The target was the bacterial anaerobic ribonucleoside-triphosphate reductase-activating protein, or possibly one domain of it: MNFHQYYPIDVVNGPGTRCVLFVSGCVHECRGCYNKSTWRLDSGKHFTQEDEDRIIADLQNTVIPRQGLTLSGGDPLHPQNLSAVRQLLLRVQAQCPGKDVWMWTGYTLGELSAEQQEVTALINVLVDGKFVQELKDPSLIWRGSGNQVIHYLR

The starting design was an 83-residue helical minibinder: DEEALEIRFYRLMVEINFRLSENARLKPEEIVATFPREDLRILVRFLQPYVEFYLARGPSVEHILRRIAYFRQVRREARRALR

The site combined the target's early strand and loop, from Q5 to T17, with F22, Y34, I64 and a later loop running from P138 to R143. The binder faced it with helices 1, 3 and 4 and the loop leading into helix 4. Every structure and binding effect described here was computed, and none was measured.

The first candidate swapped A to P at position 24, V to Q at position 61 and R to Q at position 66. Binder A24 had no lasting contact, V61 lay against target W142 and R143, and R66 hydrogen-bonded to the backbone of target P138. Predicted affinity increased greatly, and this became the current lead. Q61 hydrogen-bonded to target S72 and the G73 backbone, Q66 met target P138 and bonded to the G144 backbone, and P24 grazed target S139. The glutamine amides plausibly suited these polar partners, though no swap could be credited alone.

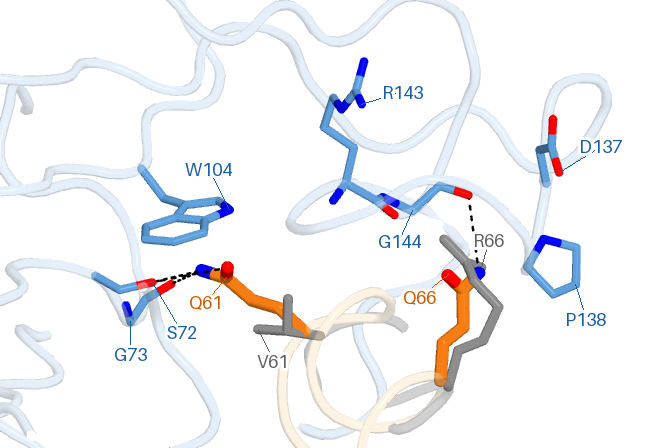
R to Q at position 66 and V to Q at position 61 near target S72, G73, P138 and G144, with the old binder overlaid on the new pose, old side chains gray, new ones orange and target residues blue. In every panel, a dashed line is a polar contact in that particular model; the text goes by what most predictions agree on, which may be fewer bonds.

Next came Y to F at position 10, L to I at position 20 and H to V at position 63. Binder Y10 rested on target I9 and T17, L20 brushed I141, and H63 sat among N13, W104, W142 and R143, hydrogen-bonding to W104. The modelled interface deteriorated sharply. F10 kept only target I9, I20 had no regular partner, and V63 kept only W142 and R143. Valine lacks histidine's reach and polar ring, which may have contributed.

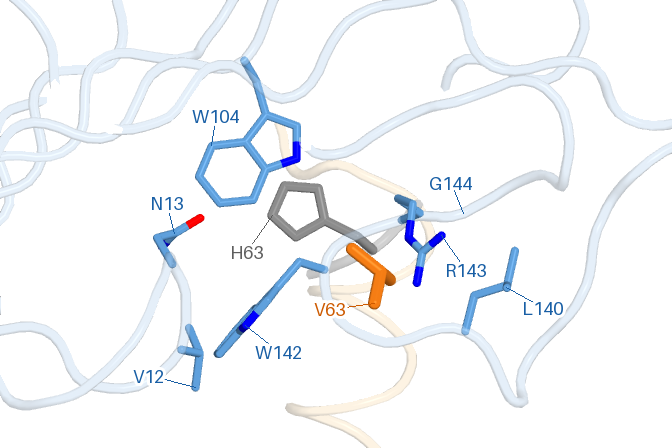
H to V at position 63, with target N13, W104, W142 and R143.

A single swap, I to A at position 7, changed a helix 1 residue that leaned on target I64. The predicted effect was strongly negative. A7 hardly reached target V63 and I64, suggesting that a methyl group was too small to cover this hydrophobic spot.

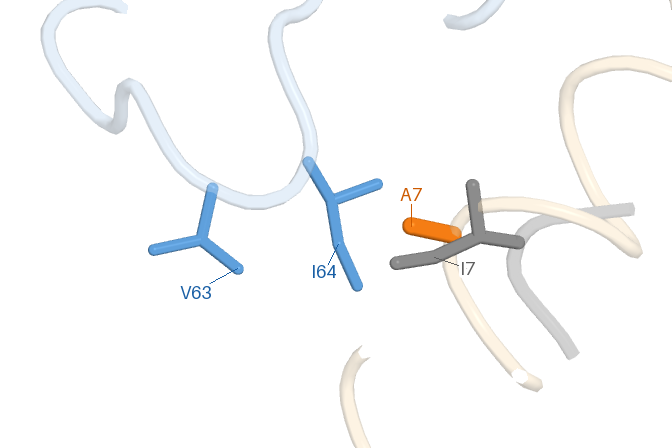
I to A at position 7, beside target V63 and I64.

Another candidate combined E to G at position 3, Y to D at position 50 and F to Y at position 53. Binder E3 skimmed target V63, Y50 covered V11 and V12 and bonded to the V11 backbone, and F53 lay on Y7. It was a much poorer predicted binder. The pose shifted, G3 and D50 made no lasting contact, and Y53 hydrogen-bonded to target Y7 and the I9 backbone. Trading a ring for a short carboxylate beside two valines was a plausible, but not isolated, cause.

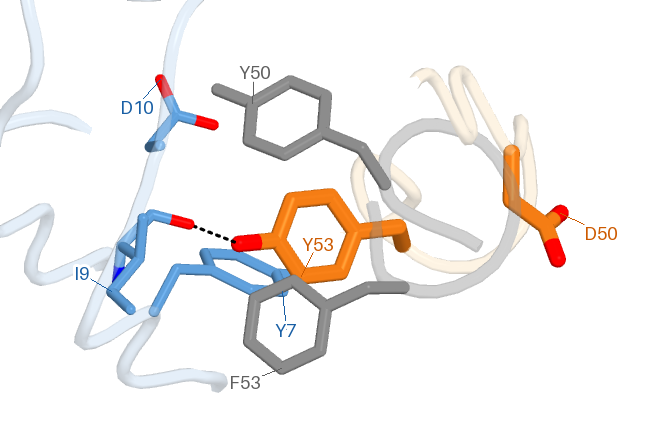
F to Y at position 53 and Y to D at position 50 near target Y7, I9 and D10, with the old binder overlaid on the new pose.

In helix 4, F to Y at position 71 altered a ring that rested on target V12. The modelled interface improved, and the candidate became the current lead. Y71 hydrogen-bonded to the backbone of target V11. The added hydroxyl probably helped by satisfying a polar group on the loop that phenylalanine could not.

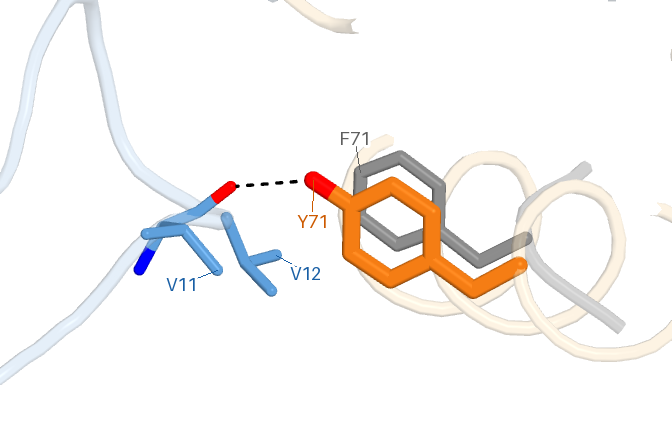
F to Y at position 71, beside target V11 and V12.

The swap of S to E at position 21 involved a binder residue in only faint contact with target I141 and W142. Predicted affinity decreased markedly. E21 pressed against both residues, so the extra contact may have come at the price of removing water from a charged group beside nonpolar side chains.

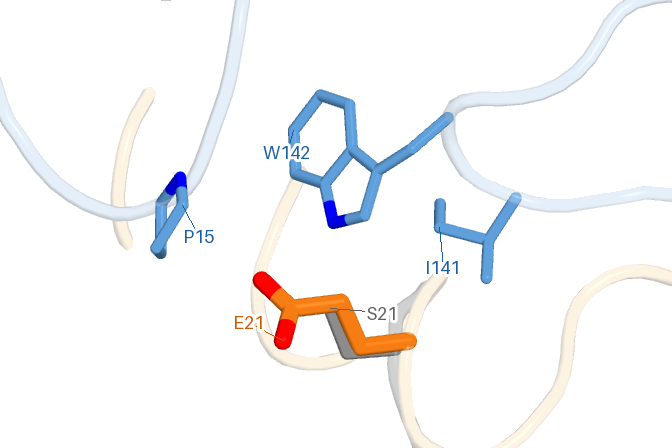
S to E at position 21, with target P15, I141 and W142.

I to L at position 7 returned to the binder residue lying on target I64. The predicted effect was negative, though less so than with alanine. L7 lost that contact and just grazed target V63. Together, the two swaps suggested that both the bulk and the branching of isoleucine mattered.

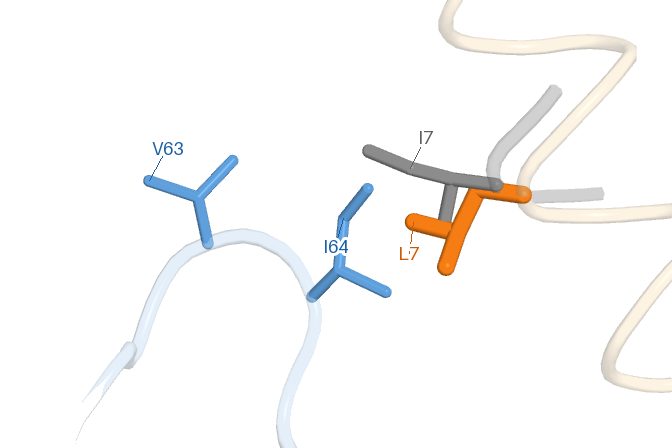
I to L at position 7, beside target V63 and I64.

The next candidate swapped Y to M at position 50, R to K at position 57 and E to R at position 62. Binder Y50 held target V11 and V12, and R57 lay along Q5 and Y7. Binder E62 touched target Y34, F131 and G144, hydrogen-bonded to Y34 and formed a salt bridge with K136. The modelled interface deteriorated badly. M50 kept only target V12, K57 lost its partners, and R62 touched F131 while bringing positive charge close to K136. Repulsion was a likely contributor, alongside the other losses.

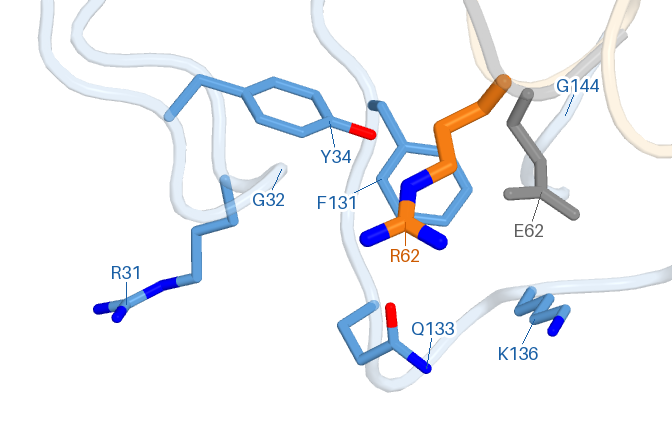
E to R at position 62, with target Y34, F131, K136 and G144.

M to F at position 13, S to A at position 60 and Y to W at position 71 were tried together. Binder M13 touched target V11, the S60 backbone bonded to N35, and Y71 bonded to the V11 backbone. This was a far poorer predicted binder. No reliable placement emerged, so new contacts could not be read, although the larger rings might have crowded target V11.

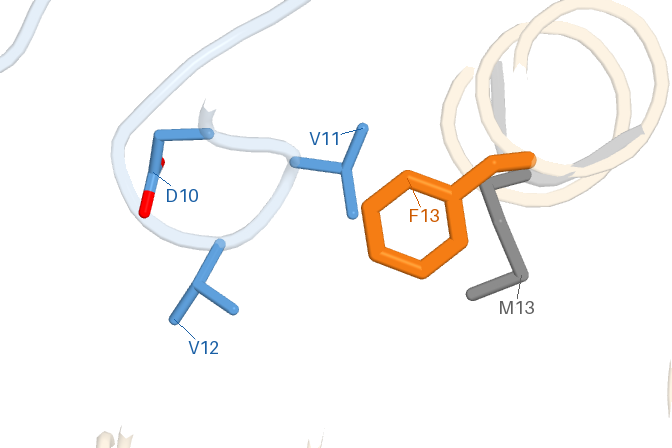
M to F at position 13 near target D10, V11 and V12, with the variant overlaid on the earlier design's pose.

Y to E at position 54 replaced a helix 3 ring that nestled against target Y7, D10 and V12 and hydrogen-bonded to D10 and N13. Predicted affinity decreased steeply, and the model could not place the binder with confidence. Glutamate removed the ring and would have brought negative charge toward target D10, either of which could have hurt.

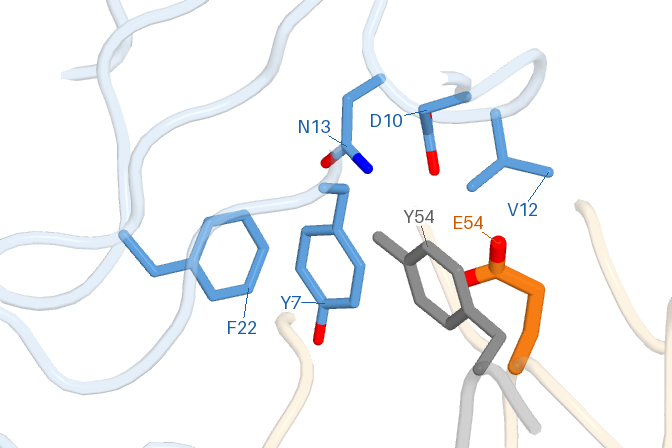
Y to E at position 54, with target Y7, D10, V12 and N13.

V to I at position 14 added one carbon to a binder residue resting on target G16. The predicted effect was strongly negative. I14 kept G16 and also reached target T17, so the contacts did not explain the result.

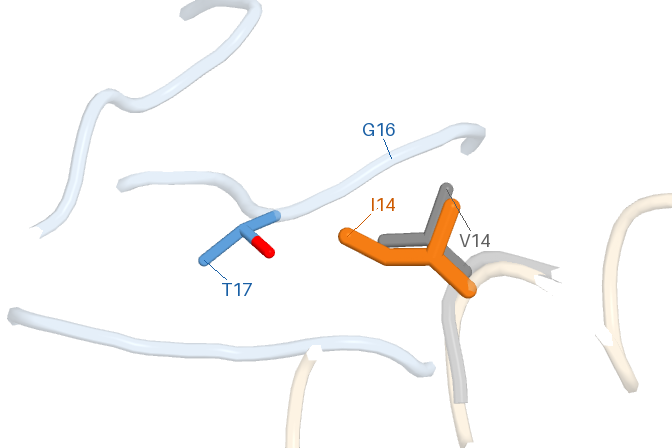
V to I at position 14, beside target G16 and T17.

A further candidate carried E to A at position 3, N to L at position 17 and Y to H at position 54. Binder E3 brushed target V63, N17 bonded to the V11 backbone, and Y54 sat on Y7, D10 and V12, bonding to D10 and N13. Predicted affinity decreased greatly, and the binding mode was uncertain. Leucine cannot hydrogen-bond through its side chain and histidine is shorter than tyrosine, but their effects could not be separated.

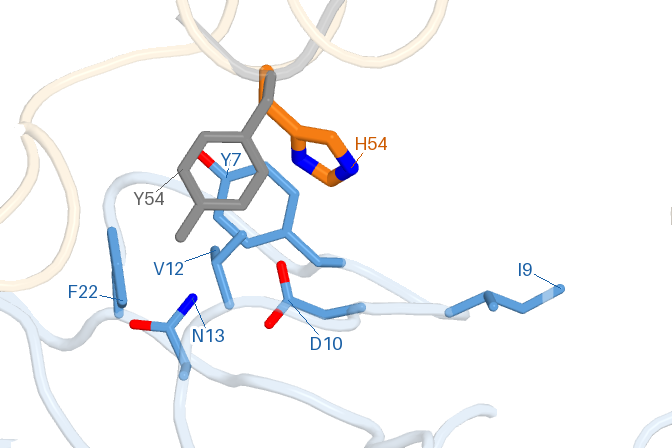
Y to H at position 54, with target Y7, D10, V12 and N13.

I to Y at position 64 changed the binder residue tucked against target V12, N13 and F22. The result was a much poorer predicted binder, without a trustworthy pose. A space suited to a compact aliphatic side chain probably could not take a long, rigid phenol.

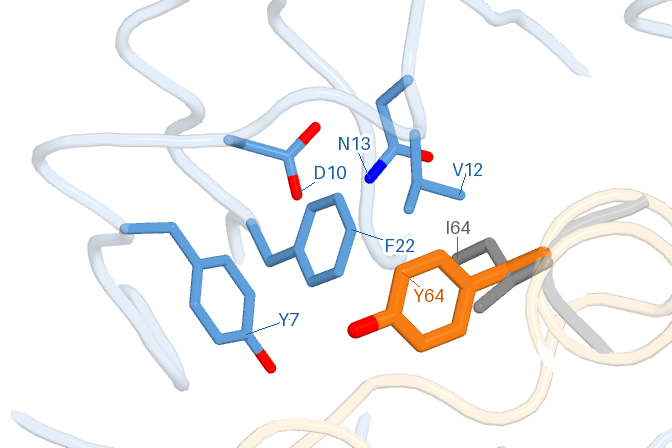
I to Y at binder position 64, with target V12, N13 and F22.

Y to L at position 54 put a purely nonpolar side chain where tyrosine met target Y7, D10, V12 and N13. The modelled interface deteriorated severely. L54 retained only target V12, and a new salt bridge from binder R57 to target D10 did not compensate. Hydrophobicity alone appeared insufficient here.

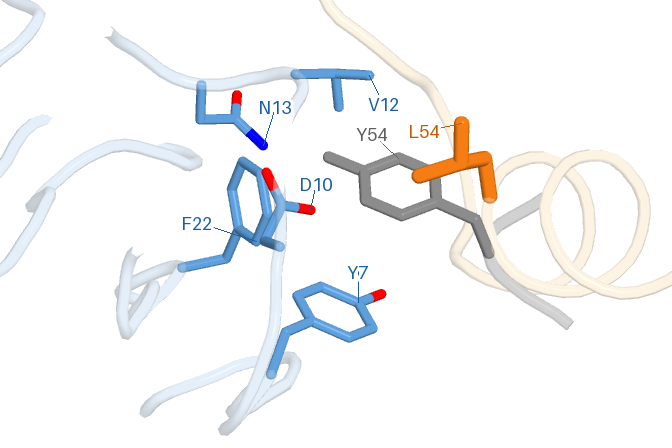
Y to L at position 54, with target Y7, D10, V12 and N13.

Then came Y to V at position 10, M to Y at position 13 and Y to L at position 50. Binder Y10 spanned target I9, V11 and T17, M13 touched V11, and Y50 covered V11 and V12 with a bond to the V11 backbone. The predicted effect was heavily negative, and no dependable pose was found. All three swaps bordered target V11, so their combined reshaping may have spoiled the fit around it.

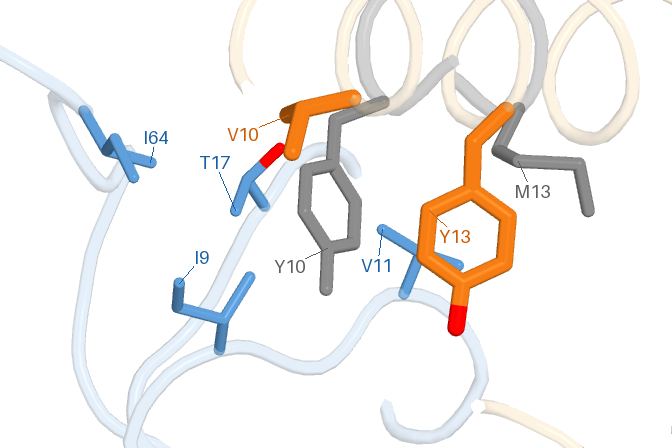
Y to V at position 10 and M to Y at position 13, with target I9, V11 and T17.

F to G at position 53 removed a binder ring that had touched target Y7 in earlier designs but had no lasting contact in the current lead. Predicted affinity increased, and this candidate took over as the current lead. G53 made no contact either, while binder S60 gained target Y34 and binder E62 lost it. The contacts gave no clear explanation, so any benefit was probably indirect.

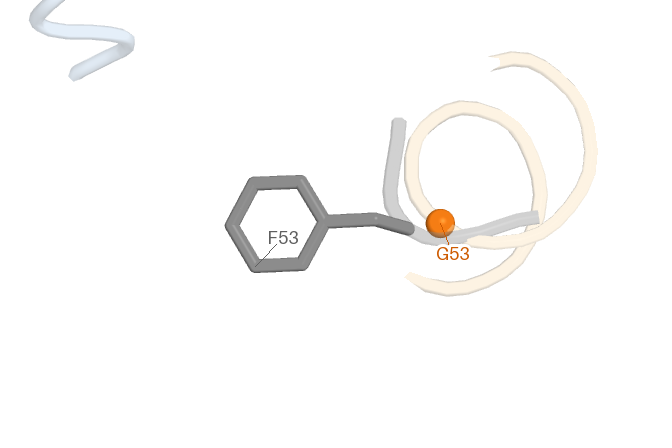
F to G at position 53, with no target residue near enough to be drawn.

Y to N at position 54 offered a small polar amide in place of the ring that lay on target Y7, D10 and V12 and bonded to D10 and N13. It gave a far poorer predicted binder. N54 only skimmed target Y7, D10 and V12 and made neither hydrogen bond. Taken with glutamate and leucine, this suggested that the position needed tyrosine's broad ring and distant hydroxyl together.

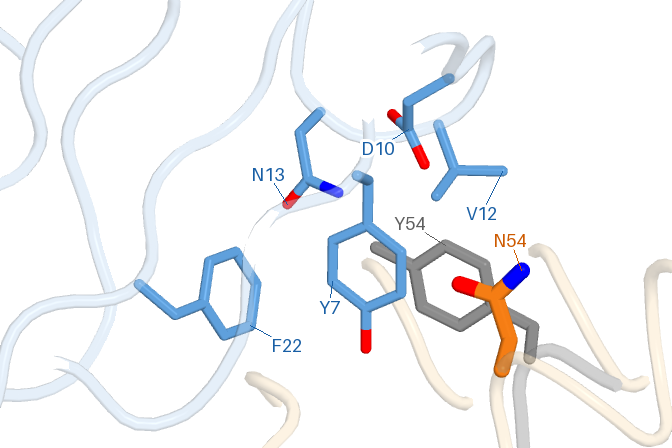
Y to N at position 54, with target Y7, D10, V12 and N13.

Y to I at position 50, Y to E at position 54 and L to R at position 65 made up another candidate. Binder Y50 held target V11 and V12, Y54 engaged Y7, D10, V12 and N13, and L65 rested on Y34. Predicted affinity decreased sharply. I50 and E54 made only glancing contacts, R65 stayed on target Y34, and binder L55 took up contact with target Y7, V12 and F22. Glutamate at position 54 had been very damaging alone and could account for much of the loss.

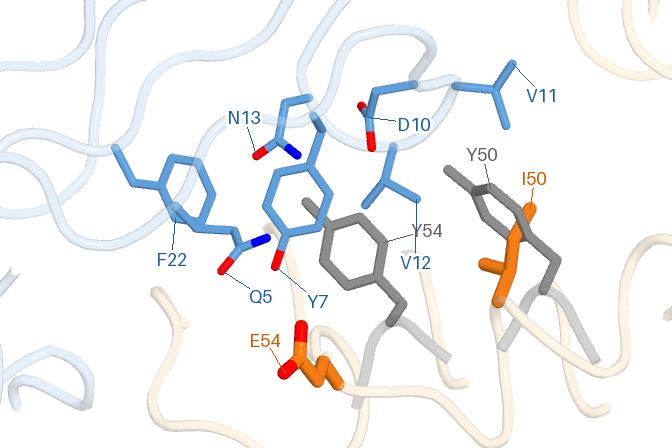
Y to E at position 54 and Y to I at position 50, with target Q5, Y7, D10, V11 and V12.

The best design overall carried A to P at position 24, F to G at position 53, V to Q at position 61, R to Q at position 66 and F to Y at position 71. It was a far better predicted binder than the start, with a confidently modelled interface: DEEALEIRFYRLMVEINFRLSENPRLKPEEIVATFPREDLRILVRFLQPYVEGYLARGPSQEHILQRIAYYRQVRREARRALR

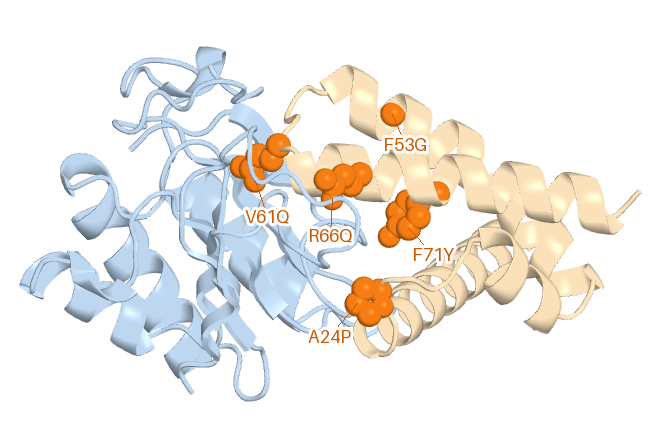
The whole final complex, with the target pale blue, the binder pale orange and side chains that differ from the start as orange spheres.

The predictions favored a binder that enclosed the target's D10 to N13 loop with both nonpolar surface and hydrogen bonds. Single swaps supported tyrosine at binder position 54, bonding to target D10 and N13, and tyrosine at 71, bonding to the V11 backbone. They also supported compact branched residues: binder I64 against target V12 and F22, binder I7 against target I64, and binder V14 against target G16. Position 53 needed no ring.

Evidence from combined swaps was less certain. It favored binder Y10, M13, N17 and Y50 around target I9 to V12, glutamine at 61 facing target S72 and G73, and glutamine at 66 beside target P138. It also favored an acid at binder position 62 for target K136 and histidine at 63 between target W104 and W142. The changes to avoid were replacing binder Y54, enlarging positions 14 or 64, shrinking or rebranching position 7, placing glutamate at 21 and, more tentatively, putting positive charge at 62.